# Reading mutations in a nanobody designed against guanylate kinase

The starting design is a nanobody modelled against guanylate kinase from Eubacteriales, resting on it mainly through CDR2 and CDR3. Every structure and binding outcome here is predicted by computation, and none has been measured.

Target: MSEARKGMLLVISGASGTGKGTVIKELMAHDDSLVFSVSATTRSPRPGEENGREYYFISEEEFARRVENDEFIEYAPVFAHHYGTLRSEVSRRLAQGQNVVLDINVQGAEQVIAREKDCVSIFILPPSMSELHRRLEGRGTESPEQIAMRQKIAVREIALKNHYRYNVINDDVAACAARIAGIIEAERYNTARYTVEIPE

Starting nanobody: QVQLVESGGGLVQAGGSLRLSCVVSGSITSPGTMGWYRQAPGKQRELVAAINYLGLTKYVDSVKGRFTISKDNAKKTVYLQMNSLKPEDTADYFCNLIAGPPRAARVWGQGTQVTVSS

Here is the predicted structure of the unmutated complex.
């Protein structure tokens, strides 16, 4: 029996305040097959950052040239700079059988879902809107007006949940990560990426 | 094509206020981030404030609490309210747009001079 398995492109998103970063950290702590894509950015490296490690640091002109050549799976402006996921970076890792995690905002995730039909897309939800509000309040130094704006944005982001192949509630970080791990395990057998030849 | 036209600069005494305006004209193909940058003579252009299409804002520490960026989508205008002005705020102020898909575009205005006298 011969088996071949391509890596999967995982899009994990969620509204602000859903604990996405914590869930992804937990998930990756228990699965060495998962890797992050190294994004390109137009910002300058901070002290201690290395090109090709935290980011590929490129000029605005180079970023624009790569957009024109369709070299990004997704990209977005983030305040003063552009950030994007290079198609070549993802393709290389998938060809090596690695499972590439895109930890991106809803704006980037919508681009990937529209363009990469074989991606495994997961949206992390809060257990309730009141719990989301409570989590946003607990972030610290923001004014009531800023918290209200973030909740309004989060409601808009949650309205897109059905664009994703999977929704997962984060009521407990370890349980949420375990549910995502189960989705990943099932997707390892998806025939888009899994080829089996039965011997005669 | 997108054009940005700034106005509202001028001469003001320290402690005073100014409101800068940036009118966006032309075809806007995607939501983006609008911002204000400044450049003093002999210095590099620096970000002052930014506002994204969702209304989230960011400020450089030196202006926090004194400057407020806002927008009026109906008028296609971004504002920078500058209060408690200091001589070190003297600079050319430039409006900027960073656009997302389908283009990675950064568009600059022509700038408006702010001079704060001591």
């Amino acid at each position: 029996m011969s088996e071949a398995r391509k890596g999967m492109l995982l899009v994990i998103s969620g509204a602000s305040g859903t604990g996405k970063g914590t869930v992804i950290k937990e998930l990756m702590a228990h699965d060495d097959s998962l890797v992050f894509s190294v994004s390109a950015t137009t910002r300058s490296p901070r002290p201690g950052e290395e090109n090709g490690r935290e980011y590929y640091f490129i000029s605005e002109e180079e970023f624009a040239r790569r957009v024109e050549n369709d070299e990004f799976i997704e990209y977005a402006p983030v305040f003063a700079h552009h950030y994007g996921t290079l198609r070549s970076e993802v393709s290389r890792r998938l060809a090596q059988g690695q499972n590439v995690v895109l930890d991106i905002n809803v704006q980037g995730a919508e681009q990937v879902i529209a363009r990469e039909k074989d991606c495994v897309s997961i949206f992390i939800l809060p257990p309730s809107m009141s719990e989301l509000h409570r989590r946003l309040e607990g972030r610290g130094t923001e004014s009531p007006e800023q918290i209200a704006m973030r909740q309004k944005i989060a409601v808009r982001e949650i309205a897109l949940k059905n664009h994703y192949r999977y929704n997962v509630i984060n009521d407990d970080v370890a349980a949420c990560a375990a549910r995502i791990a189960g989705i990943i395990e099932a997707e390892r057998y998806n025939t888009a990426r899994y080829t089996v030849e039965i011997p005669e | 094509q997108v054009q940005l036209v700034e106005s509202g600069g001028g001469l003001v005494q320290a402690g005073g206020s100014l409101r800068l305006s940036c009118v966006v004209s032309g075809s806007i193909t995607s939501p983006g981030t609008m911002g204000w940058y400044r450049q003093a003579p002999g210095k590099q252009r620096e970000l002052v404030a930014a506002i994204n299409y969702l209304g989230l804002t960011k400020y450089v520490d030196s202006v926090k609490g004194r400057f407020t960026i806002s927008k009026d989508n109906a008028k296609k205008t971004v504002y920078l309210q500058m209060n408690s002005l200091k001589p070190e705020d003297t600079a050319d102020y430039f409006c900027n747009l960073i656009a997302g898909p389908p283009r990675a575009a950064r568009v600059w205005g022509q700038g408006t001079q702010v001079t704060v006298s001591s």

Numbering is sequential along each chain, with no antibody scheme. Residues belong to the nanobody unless marked as the target's.

T33, L56 and K58 gather around target F79, a loop residue, while L54 and L56 lean on target I153 in a helix. CDR3 hydrogen-bonds through its backbone to target Y75 and H82, both in strands, and R106 forms a salt bridge with target E60. Each mutant is made from, and compared with, the best design so far, called the incumbent.

## 1. P101K/A105V

Q: What does P101K/A105V do in CDR3?

A: The mutant is less likely to bind, by the model. P101 originally lies against target Y75, and A105 grazes target H82. The mutant cannot be placed reliably, so there are no new contacts to explain the loss.

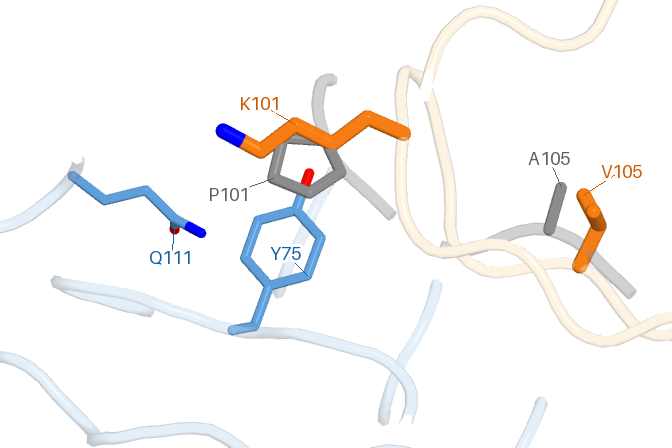
P101K/A105V near target Y75 and Q111, with old side chains gray, new ones orange and target residues blue. In every panel, a dashed line is a polar contact in that particular model; a bond that most other predictions lack is treated as absent in the text.

## 2. L54F

Q: How does an aromatic ring in CDR2, from L54F, fare?

A: It is predicted to be tolerated, and the incumbent stays. Phenylalanine keeps leucine's contact with target I153 and also reaches target R156, but the extra packing brings no clear gain.

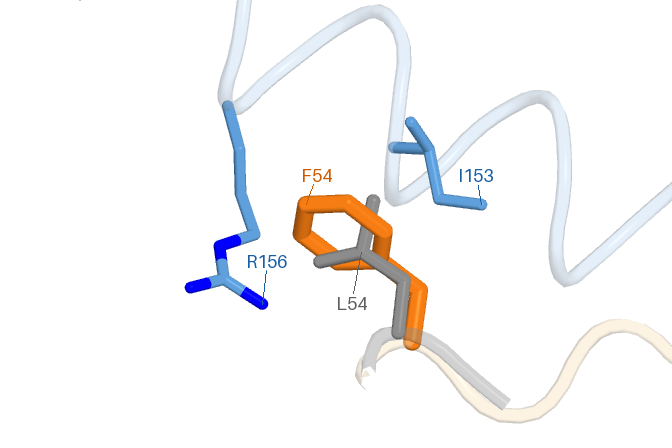
L54F beside target I153 and R156.

## 3. L54Q

Q: What about a polar amide at the same position, L54Q?

A: This is predicted to strengthen binding, and the mutant becomes the incumbent. Glutamine still rests against target I153 and adds a hydrogen bond to target E157. Neither leucine nor phenylalanine has a side chain that can donate this bond, which probably explains the advantage.

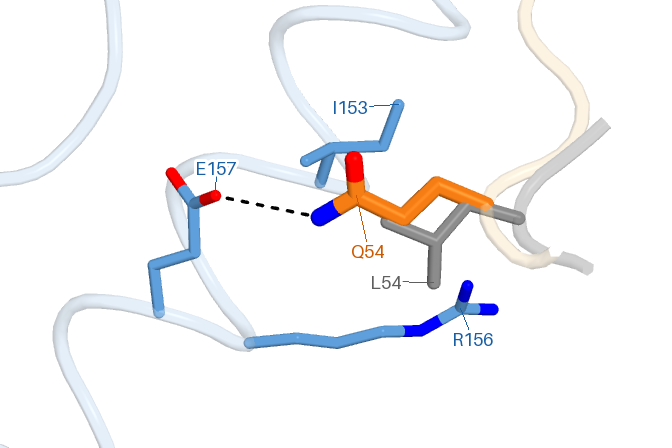
L54Q with target I153, R156 and E157.

## 4. Q54V/P101A

Q: What follows when Q54V/P101A puts smaller residues in CDR2 and CDR3?

A: The pair is predicted to be severely damaging. Valine cannot reproduce glutamine's hydrogen bond to target E157, and alanine lacks the ring that meets target Y75. Either could matter, but the model finds no trustworthy arrangement of the complex to inspect.

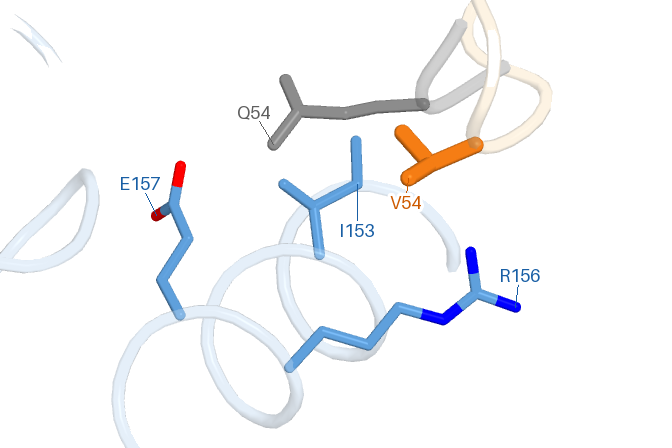
Q54V with target I153, R156 and E157.

## 5. N52D/I98V

Q: N52D/I98V adds a negative charge to CDR2 and trims a carbon from CDR3. What is the effect?

A: The mutant is superior by the score, and both mutations carry forward. Position 52 still touches target F79, and position 98 still touches target P77, A80 and H82. The new contact lies elsewhere, a hydrogen bond from T33 to the backbone of target F79. The loops may settle better, though neither mutation can be credited alone.

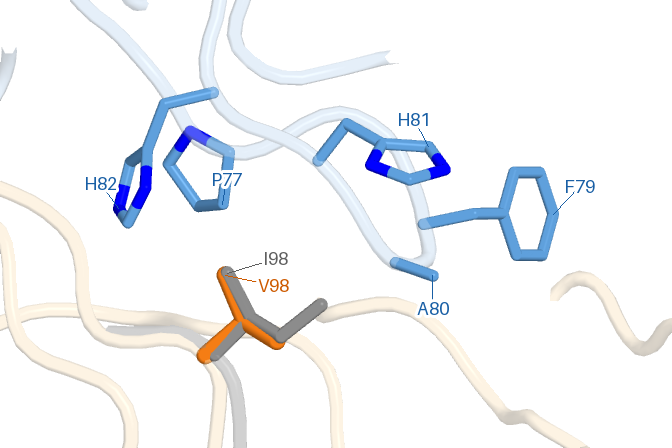
I98V among target P77, F79, A80, H81 and H82.

## 6. P31I/R103S/A105L

Q: How does P31I/R103S/A105L, spanning CDR1 and CDR3, compare?

A: It is predicted to be advantageous and takes over as the incumbent. P31 brushes target P77 and Q107, whereas I31 has no stable partner. Serine keeps the bond from position 103 to target Y75, which uses the nanobody's backbone and so needs no arginine. Position 105 still only skims target H82.

Nearby, A104 gains target A64 but leaves target H82, and V98 loses its packing against target P77 and H82. These mixed shifts do not explain the improvement.

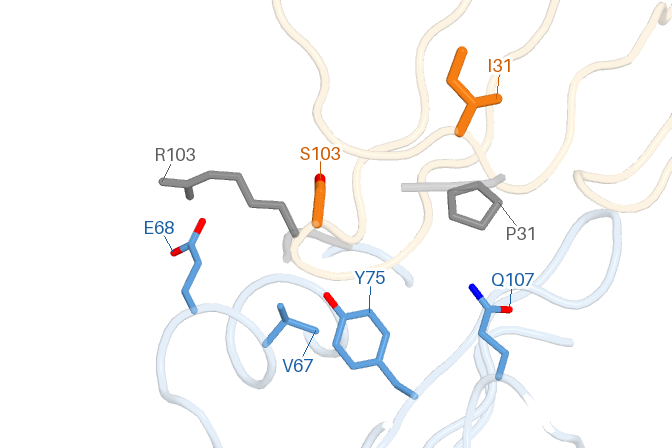
R103S and P31I with target V67, E68, Y75 and Q107.

## 7. K58E/A99G/R106K

Q: What comes of K58E/A99G/R106K, a charge reversal in CDR2 with two modest changes in CDR3?

A: The combination is predicted to weaken binding. Position 58 stays against target F79, G99 keeps the backbone bond to target H82, and lysine reproduces arginine's links to target E60 and A80. With these contacts preserved, the cause is unclear.

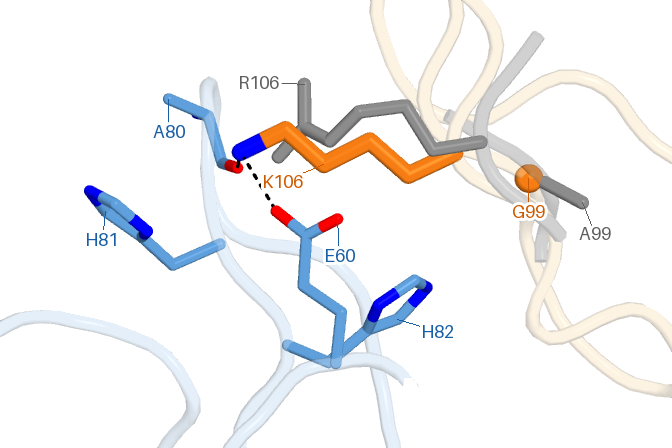
R106K and A99G with target E60, A80, H81 and H82.

## 8. T33N

Q: What happens when T33N exchanges one polar CDR1 residue for another?

A: By the model, this mutant is less likely to bind. Asparagine packs and hydrogen-bonds at target F79 as threonine does, and adds target P77, but Q54 loses its bond to target E157. Threonine's compact, branched shape may suit the target's loop better.

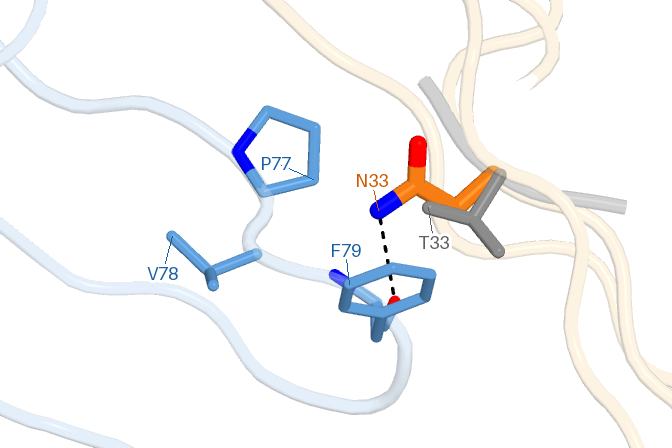
T33N beside target P77, V78 and F79.

## 9. T33N/K58E

Q: And if the asparagine is paired with the charge reversal, as T33N/K58E?

A: The result is far inferior by the score. Both positions keep their contacts with target F79, and T57 gains a hydrogen bond to target Q146, but the bond from Q54 to target E157 disappears. The drop exceeds that of T33N alone, suggesting that K58E adds a cost in this setting.

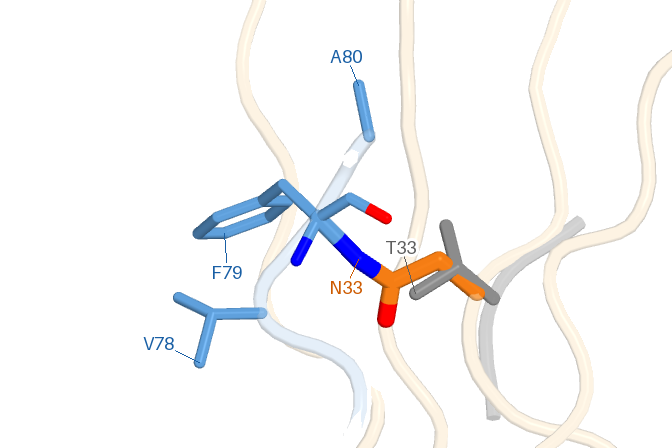
T33N beside target V78, F79 and A80.

## 10. G32S/K58E

Q: How does the reversal behave with a different CDR1 partner, in G32S/K58E?

A: Predicted binding is about unchanged, so the incumbent remains. Serine, like glycine, hardly reaches target P77, and E58 stays against target F79. V98 regains target P77 and H82 while T33 loses its hydrogen bond. A positive charge at 58 appears dispensable here, perhaps because glutamate also offers methylene groups to the ring.

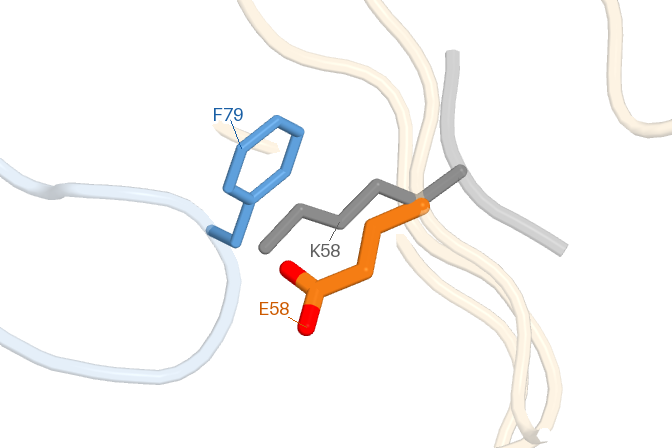
K58E next to target F79.

## 11. T33N/A99G

Q: Where does T33N/A99G, which also removes a methyl group from CDR3, leave the design?

A: It is predicted to be damaging. N33 holds target F79 and adds target P77, and G99 keeps its backbone bond to target H82. Q54 retains its bond to target E157 this time, so losing that bond cannot explain every setback involving T33N.

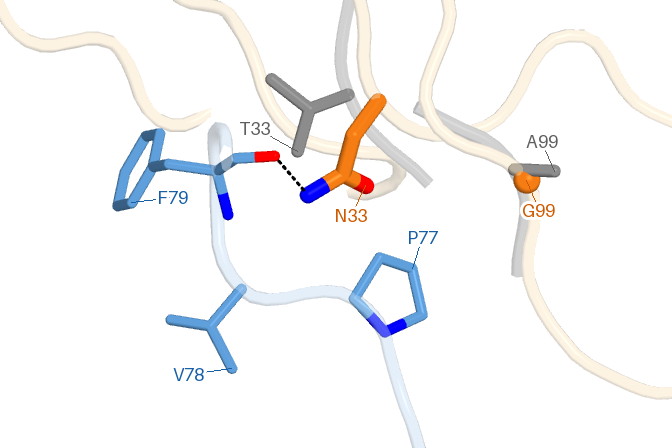
T33N/A99G with target P77, V78 and F79.

## 12. A104W

Q: What does the much larger side chain of A104W do in CDR3?

A: It is predicted to weaken binding sharply. Alanine sits against target A64 and V67 on a helix. Tryptophan keeps both and reaches target E68, but neighbouring S103 loses its backbone bond to target Y75. The bulk plausibly pushes CDR3 out of position, costing more than the added contact returns.

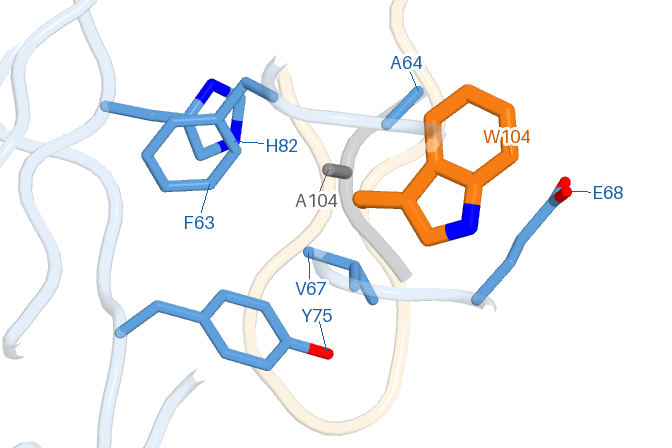
A104W among target F63, A64, V67, E68, Y75 and H82.

## 13. G32S/T33N/A99G

Q: What is the outcome of G32S/T33N/A99G, with adjacent changes in CDR1 and one in CDR3?

A: By the score, it is inferior to the incumbent. Position 32 loses its faint touch on target P77, while N33 and G99 preserve their hydrogen bonds. V98 and L105 gain packing, but A104 leaves target A64, and both P102 and S103 lose their backbone bonds to target Y75. A displaced CDR3 tip may contribute.

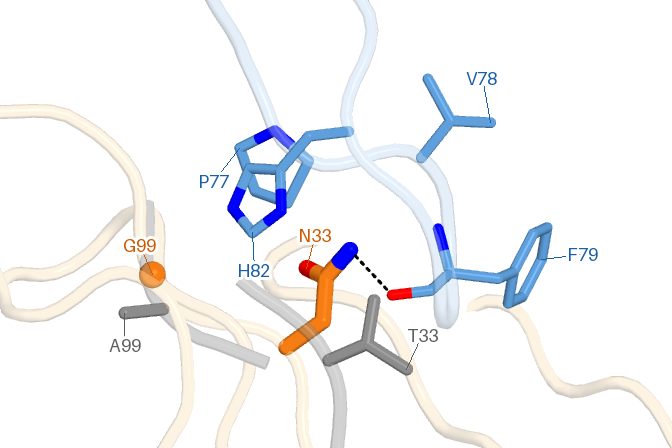
T33N and A99G with target P77, V78, F79 and H82.

## 14. T33N/A99G/R106K

Q: How does T33N/A99G/R106K, which leaves every charge as it is, turn out?

A: The model makes it less likely to bind. The hydrogen bond from position 33 moves from the backbone of target F79 to that of target P77. G99 and K106 keep their predecessors' contacts. Since T33N is unfavorable alone, this says little about the other two mutations.

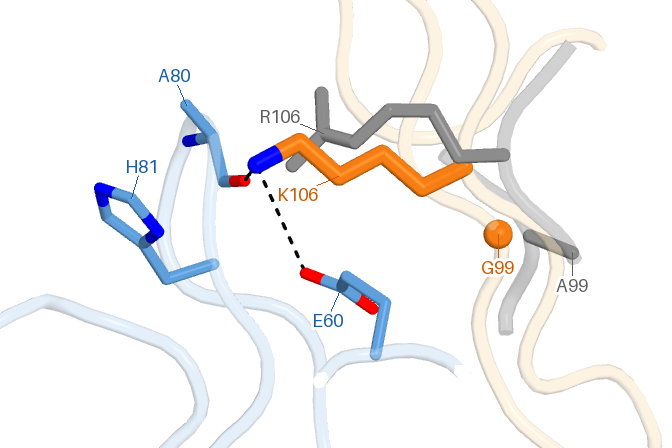
R106K and A99G with target E60, A80 and H81.

## 15. Y53F/G55A

Q: Within CDR2, Y53F/G55A removes a hydroxyl and adds a methyl. What results?

A: Weaker binding is predicted. The ring at 53 still meets target Q107, and alanine settles against target M149, which glycine scarcely reaches. These contacts do not account for the decline. The hydroxyl or glycine's backbone freedom might matter, but neither is tested separately.

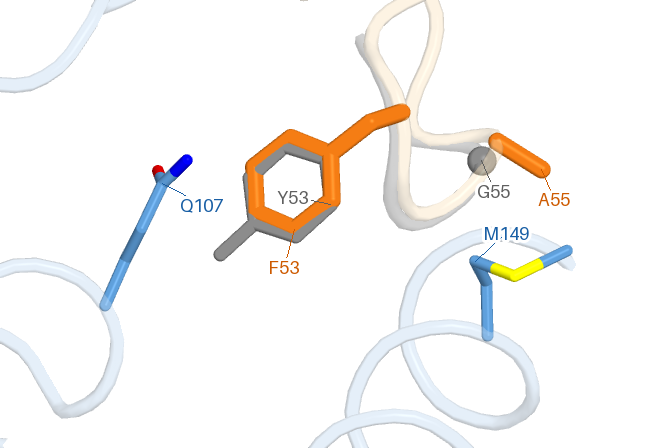
Y53F/G55A beside target Q107 and M149.

## 16. G32Y/P101K

Q: What happens with larger residues in both CDR1 and CDR3, from G32Y/P101K?

A: The mutations are predicted to be damaging together. Tyrosine, like glycine, only grazes target P77. Proline lies against target Y75 and Q111, whereas lysine merely brushes the former. Although I31 and Y53 gain contacts, P102 and S103 lose their bonds to target Y75, and Q54 its bond to target E157. Proline's rigid ring may help hold CDR3 in shape.

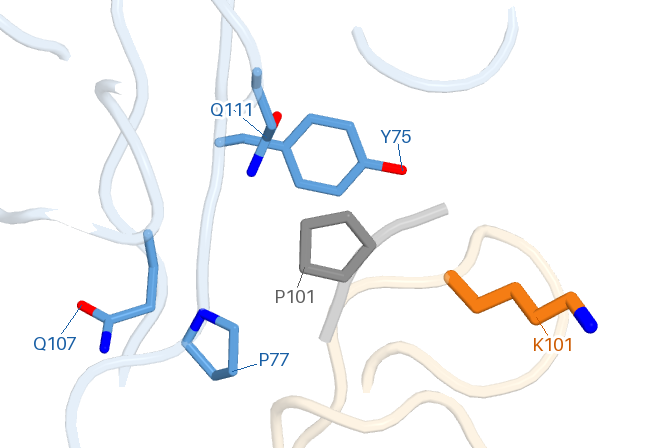
P101K with target Y75, P77, Q107 and Q111.

## 17. T33N/K58E/R106K

Q: How does T33N/K58E/R106K, with one mutation in each CDR, fare?

A: It is inferior by the score. N33 and E58 maintain the contacts with target F79, and K106 those with target E60 and A80. N33 and V98 even add packing, so contacts do not explain the loss, although it matches the direction of every other T33N mutant.

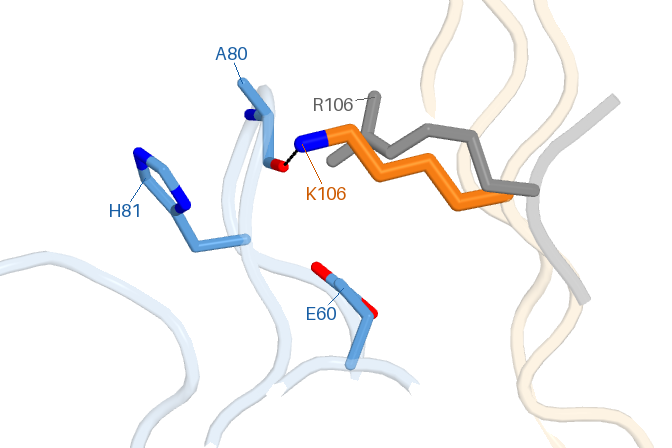
R106K with target E60, A80 and H81.

## What this target wants

The best design overall is mutant 6, which carries P31I/N52D/L54Q/I98V/R103S/A105L relative to the start. By the model it is far more likely to bind than the starting nanobody, and its interface is predicted with moderate confidence.

Final nanobody: QVQLVESGGGLVQAGGSLRLSCVVSGSITSIGTMGWYRQAPGKQRELVAAIDYQGLTKYVDSVKGRFTISKDNAKKTVYLQMNSLKPEDTADYFCNLVAGPPSALRVWGQGTQVTVSS

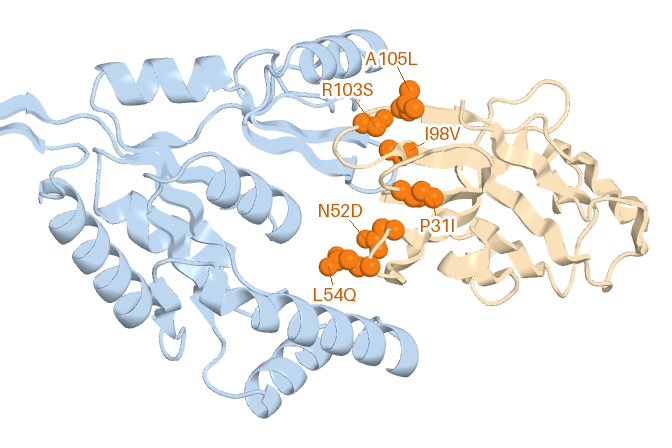
The whole final complex, with the target pale blue, the nanobody pale orange and side chains that differ from the start as orange spheres.

At position 54, the predictions favor a side chain that can both lie against target I153 and donate a hydrogen bond to target E157. Glutamine does this, and gives the only gain traced to a single mutation. Beside it, L56 covers target R150 and I153.

Around target F79, they favor threonine at 33, supported by A50, D52 and K58. D52 and V98 are favored as a pair, just as I31, S103 and L105 are favored as a group.

In CDR3, they favor a backbone that bonds to target H82 through A99 and to target Y75 through P102 and S103. That arrangement comes with proline at 101, a small residue at 104, and a positive residue at 106 facing target E60.

The predictions argue most directly against asparagine at 33 and tryptophan at 104. Replacing P101, A99 or R106, or introducing Y53F/G55A, also looks unfavorable, though only combinations support this. Against this target, added packing is not expected to repay the loss of the backbone hydrogen bonds at the tip of CDR3.